The target is the large ribosomal subunit protein uL14 from Fusobacterium nucleatum subsp. nucleatum. Its site is a patch of strands and flanking loops, where hydrophobic side chains lie among polar and charged ones.

Target sequence: MVQQQTILNVADNSGAKKLMVIRVLGGSRKRFGKIGDIVVASVKEAIPGGNVKKGDIVKAVIVRTRKETRRDDGSYIKFDDNAGVVINNNNEPRATRIFGPVARELRARNFMKILSLAIEVI

Starting nanobody (VHH): QVQLVETGGGLVQPGGSLRLSCTASGFTSSIAEDHWVRQAPGKGLEWLSSIFTKGSGPSYADSVKGRFTISRDNAKNTLYLQMNSLQPDDTAVYFCAREDYSPYDPDKEYWGQGTQVTVSS

Folding the sequences together gives this model.
Amino acid sequence: MVQQQTILNVADNSGAKKLMVIRVLGGSRKRFGKIGDIVVASVKEAIPGGNVKKGDIVKAVIVRTRKETRRDDGSYIKFDDNAGVVINNNNEPRATRIFGPVARELRARNFMKILSLAIEVI
Amino acid sequence: QVQLVETGGGLVQPGGSLRLSCTASGFTSSIAEDHWVRQAPGKGLEWLSSIFTKGSGPSYADSVKGRFTISRDNAKNTLYLQMNSLQPDDTAVYFCAREDYSPYDPDKEYWGQGTQVTVSS
């Protein structure tokens, strides 16, 4: 489960490399984030000289989780990491490229631009 | 005892400028997001801009991008909105709001009482 202090790999070319979750958004008492949830996070690693710097606070959408996500057909999906894509306040990716696979559950949450930029949707 | 207080509203002619201020007191968290939001007569709330109290730079709604600039003075715990090239449809009550990202208190948001901005000849 993604929660406070979870480290997310950044799955985009925004310049951030690692994020630490401060808060999972989406209502009162929400502690655990799943694919498609938005988090507020601090940048723990960033490329030198980029537009995003270590220590910055950003919003990101969870695009991969290590914990299983159950699907309506009774199957499940899990990934080898927890990953996020940095977004603006309009819920659009700041970046132009998405790295690695993303979960198709993002469609239900209206993250269609992220899905279109990803090479693989599973 | 938590308070946000807006100042700097008033009457201005079209094309003019105003700077709004919002002073925060009583907050204990160092990680929050401050917002400017307006409500024109007879309309709903319109989000304008936001900035984190720590870290990355501001976000703007398309309707104000290029004309409005949000900033903070962290030493004074004061949020600013510089509004340039004001037009009559910018007439509204302007509110500051704070989303507090305290780790154990989700959904804490705070609002000021608003300041009136009127743009007319």

All structures and outcomes here are computed predictions, not measurements. Numbering runs sequentially along each chain, and every mutation is in the binder.

Problem: What happens with S to N at position 59 in CDR2 and P to I at position 103 in CDR3?

Solution: Predicted binding is essentially unchanged, so the starting design stays. Originally, S59 rests against target N89 and P103 against target Q4. The mutant cannot be placed reliably, so its contacts are unknown.

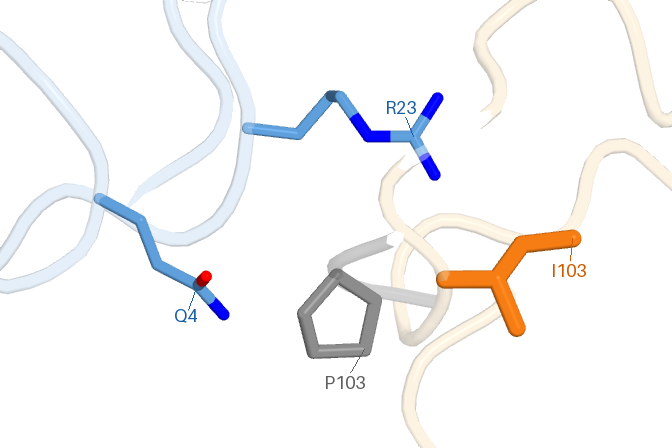
P to I at position 103 near target Q4 and R23, with the old side chain gray, the new one orange and target residues blue. In every panel, a dashed line is a polar contact in that particular model; only those that persist from model to model count as bonds in the text.

Problem: How does S to L at position 59 fare alone?

Solution: It ranks worse and is dropped. Its placement is uncertain, but a larger, hydrophobic side chain may fit poorly where serine meets the polar target N89.

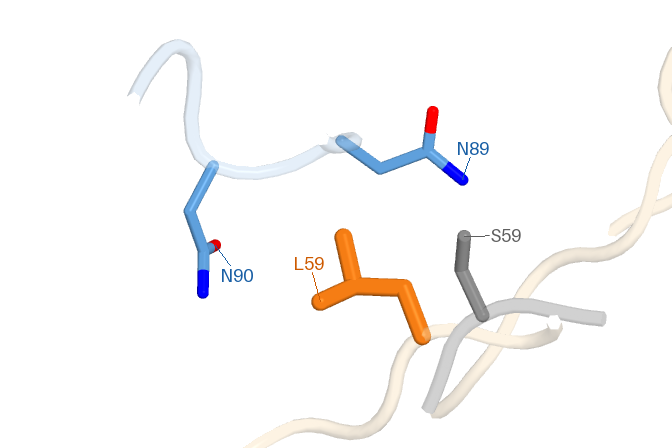
S to L at position 59, with target N89 and N90.

Problem: What follows from K to R at position 54 in CDR2 and D to E at position 105 in CDR3?

Solution: Predicted binding is slightly improved, and both mutations are kept. Each preserves its charge. K54 grazes target G55 and I57, R54 grazes only the latter, and E105 retains the backbone hydrogen bond to target R23. These contacts do not explain the gain.

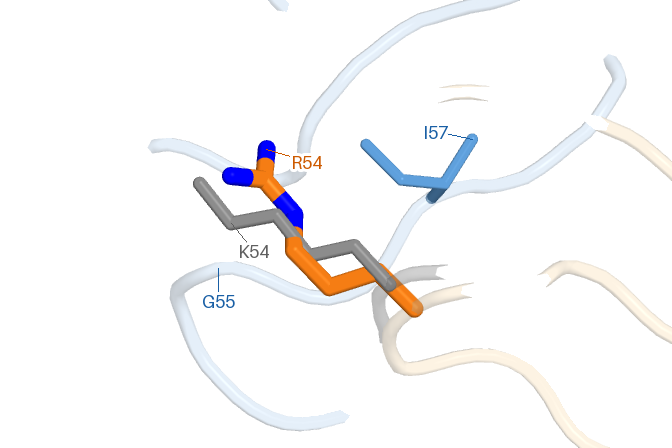
K to R at position 54, with target G55 and I57.

Problem: What does a charge reversal in CDR3, D to R at position 107, do?

Solution: Predicted affinity is slightly higher, and R107 carries forward. A salt bridge with target R23 gives way to glancing contact with target R23 and L25, while binder R54 settles against target I57. That packing may offset the lost charge pair.

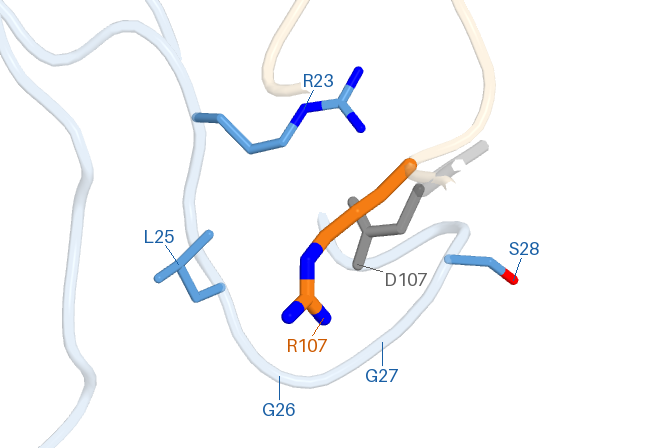
D to R at position 107, with target R23 and L25 through S28.

Problem: How do S to D at position 102 and R to I at position 107, both in CDR3, compare with the best design so far?

Solution: The design ranks about the same, and neither is adopted. Position 102 keeps its backbone hydrogen bond to target R23, and I107 packs against that arginine. Elsewhere, gains and losses may cancel: binder F52 picks up target V40, for example, while binder I31 loses target I57.

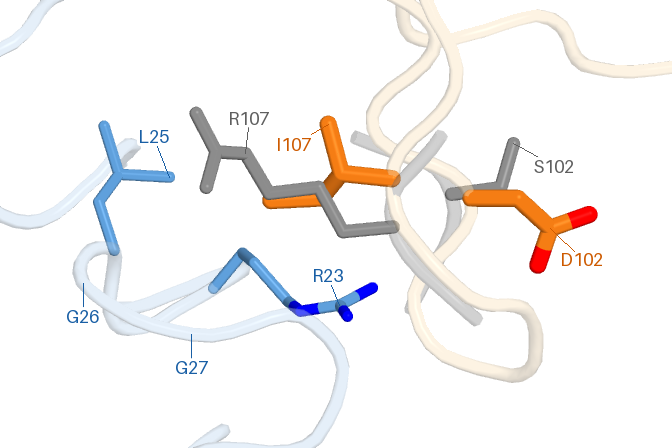
R to I at position 107 and S to D at position 102, with target R23 and L25 through G27.

Problem: In CDR1, what comes of I to W at position 31 and H to L at position 35?

Solution: Predicted binding is greatly improved, and both are kept. I31 lies against target I22 and I57, whereas W31 retains only the former. L35 brushes target N89, where histidine makes no steady contact. Binder W47 now meets target N90, and binder R54 hydrogen-bonds to the backbone of target G55 and I57. The benefit may come from this better seating, though neither mutation can be credited alone.

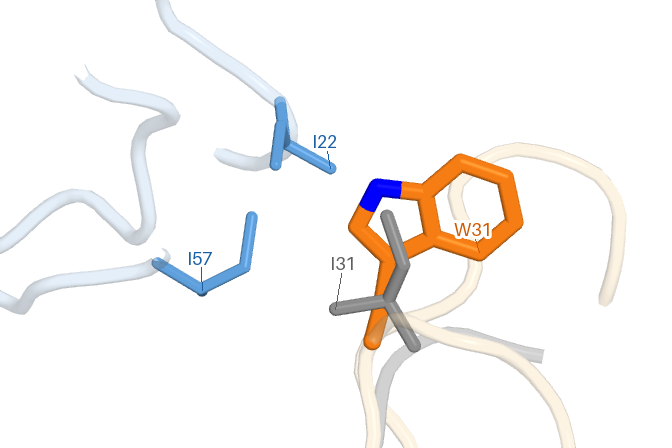
I to W at position 31, with target I22 and I57.

Problem: What about G to E at position 57 in CDR2 with S to Y at position 102?

Solution: This step ranks slightly better and becomes the best design so far. Glycine scarcely reaches target R94, but glutamate forms a salt bridge with it and leans on target N51. Y102 keeps the backbone bond to target R23. The charge pair is a plausible cause, but is not tested alone.

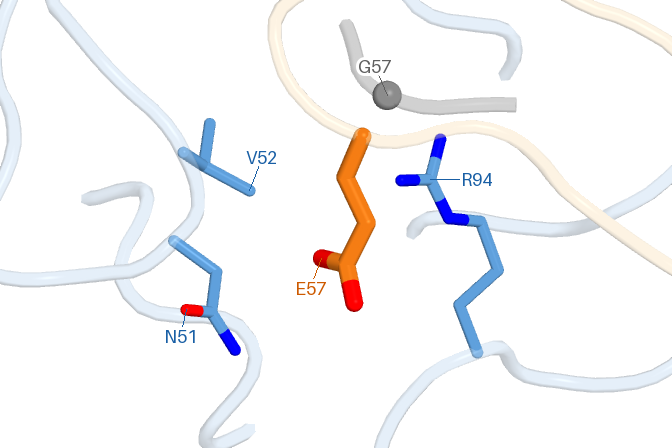
G to E at position 57, with target N51, V52 and R94.

Problem: In CDR3, what is the effect of E to Q at position 99 and P to W at position 103?

Solution: Predicted affinity is far lower, and both are discarded. Q99 loses a negative charge and a faint contact with target K59. W103 rests on target Q4 in place of proline's contact with target I22. Binder W47 also loses target N88 and N90, and binder R54 its bond to target G55. Lost charge, added bulk or a looser loop could be responsible.

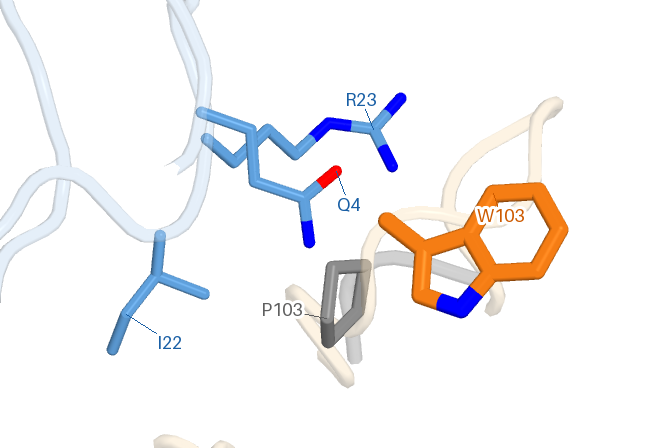
P to W at position 103, with target Q4, I22 and R23.

Problem: How does the design respond to W to I at position 31, E to N at position 57 and E to D at position 105?

Solution: Predicted binding is reduced, so none is kept. I31 touches target I22 and I57. Neutral N57 trades the salt bridge with target R94 for a hydrogen bond to target D56, and D105 lets go of target R23. The whole binder shifts, making the cause hard to assign.

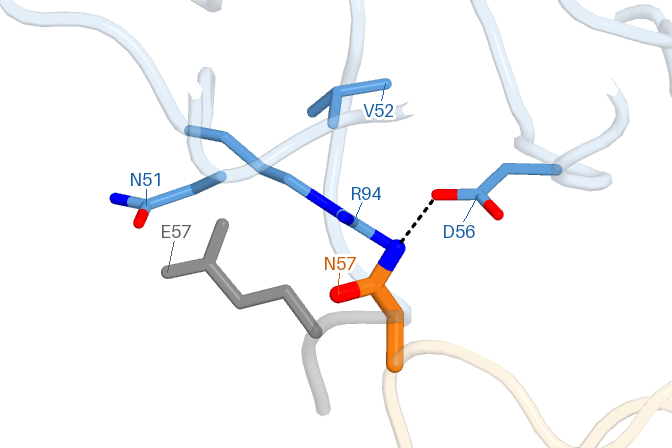
E to N at position 57, with target N51, V52, D56 and R94.

Problem: What results from W to L at position 31, S to Y at position 59 and E to Q at position 105?

Solution: The design ranks far worse and is set aside. Beforehand, W31 contacts target I22, S59 skims target N88 and R94, and the E105 backbone bonds to target R23. Tyrosine may crowd position 59, but there is no dependable pose to show it.

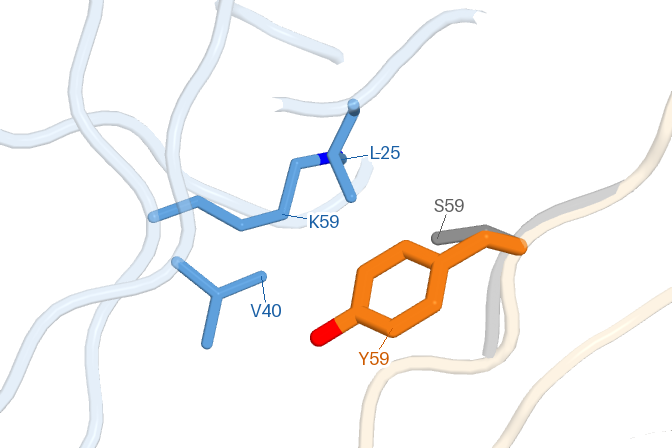
S to Y at position 59, with the old binder laid onto the new pose, and target L25, V40 and K59.

Problem: What happens with W to I at position 31, E to L at position 57 and Y to D at position 102?

Solution: Predicted affinity is higher, and all three carry forward. I31 and D102 preserve the contacts with target I22 and R23, respectively. L57 gives up the salt bridge but nestles against target V52 and R94, bonding to the latter through its own backbone. Binder P58 and S59 add hydrogen bonds to target R94 and N89. Leucine may suit the valine and the arginine's hydrocarbon stem, though its contribution is not isolated.

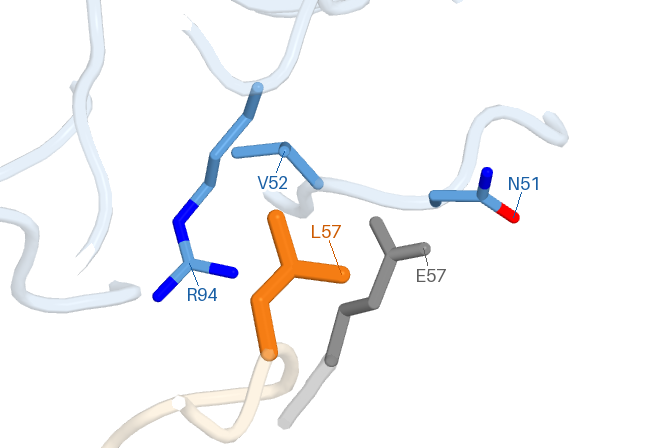
E to L at position 57, with target N51, V52 and R94.

Problem: How do L to Q at position 57 and, in CDR3, Y to H at position 104 fare?

Solution: Predicted binding is reduced, and both are dropped. Q57 keeps the backbone bond to target R94 but moves its packing to target N51. H104 loses tyrosine's hydrogen bond to target Q4. The new bonds from binder P58 and S59 also vanish, and these losses may outweigh the contacts gained.

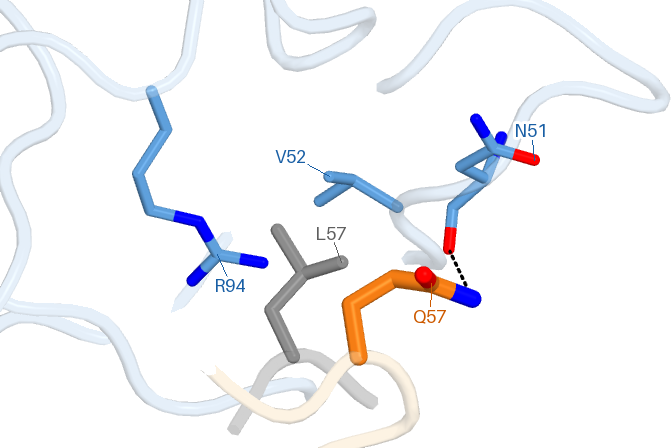
L to Q at position 57, with target N51, V52 and R94.

Problem: What do R to H at position 54 and R to W at position 107 do?

Solution: This step ranks far worse and is rejected. R54 bonds to the backbone of target G55 and I57, while R107 only grazes the target. Position 54 seems to have more to lose, but the mutant has no reliable placement to confirm this.

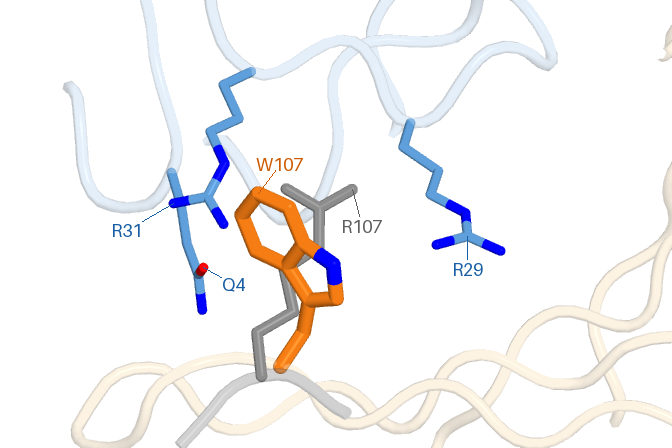
R to W at position 107, with the old binder laid onto the new pose, and target Q4, R29 and R31.

Problem: What about R to W at position 54 with Y to W at position 101 in CDR3?

Solution: Predicted affinity is much lower, and neither is kept. Besides replacing R54, this step enlarges a ring that lies against target R23, L25 and V40. Either tryptophan might fit poorly, and the new contacts remain unknown.

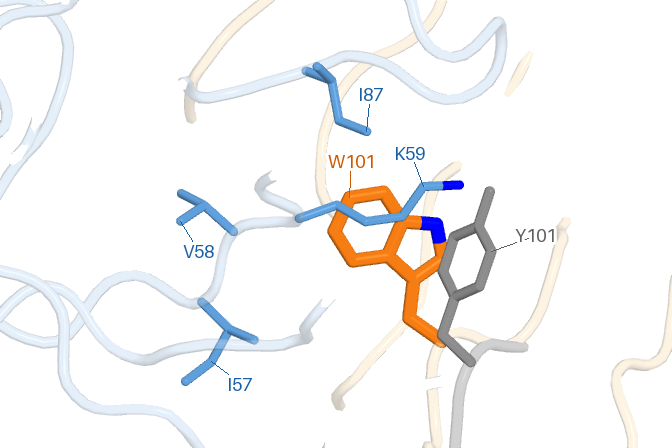
Y to W at position 101, with the old binder laid onto the new pose, and target I57, V58, K59 and I87.

Problem: What follows from R to F at position 54 and, in CDR3, P to Y at position 106?

Solution: Predicted binding is sharply reduced, so the best design so far stands. No trustworthy pose emerges. Phenylalanine cannot supply arginine's side-chain hydrogen bond to target G55, while P106, which only brushes target R23, may help shape its loop.

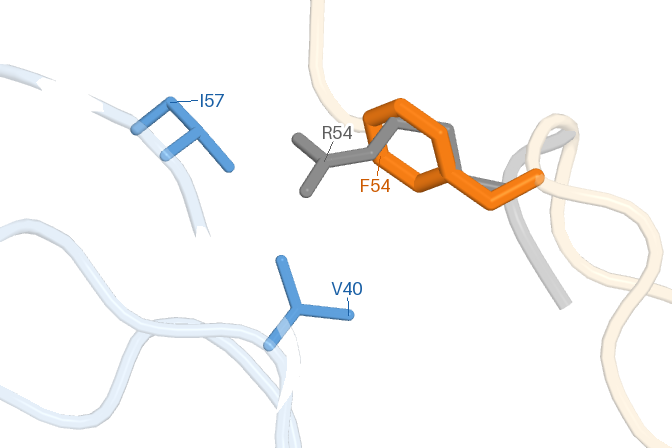
R to F at position 54, with the old binder laid onto the new pose, and target V40 and I57.

The best design overall: QVQLVETGGGLVQPGGSLRLSCTASGFTSSIAEDLWVRQAPGKGLEWLSSIFTRGSLPSYADSVKGRFTISRDNAKNTLYLQMNSLQPDDTAVYFCAREDYDPYEPRKEYWGQGTQVTVSS

It carries L35, R54, L57, D102, E105 and R107, ranks far better than the start, and has a confidently predicted interface.

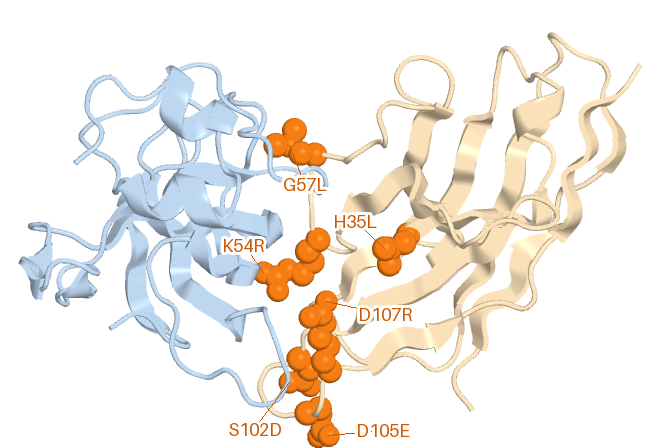
The final complex, with the target pale blue, the binder pale orange and side chains that differ from the start as orange spheres.

The predictions favor a binder that covers the target's hydrophobic residues: I31 on target I22, aromatic F52 on target V40, I57 and V58, and Y101 on target L25 and V40. Around them, acidic binder E33 pairs with target K59 and, along with binder S50, hydrogen-bonds to target N89. In CDR2, they favor arginine at 54 against the target backbone, leucine at 57 against target V52 and R94, and a small serine at 59. In CDR3, positions 102 and 105 hold target R23 through their backbones, which may explain why 102 accepts varied side chains.

The changes to avoid are bulky residues at binder position 59, aromatic rings at 54, and tryptophan at 101 or 103, although among these only leucine at 59 is tested alone.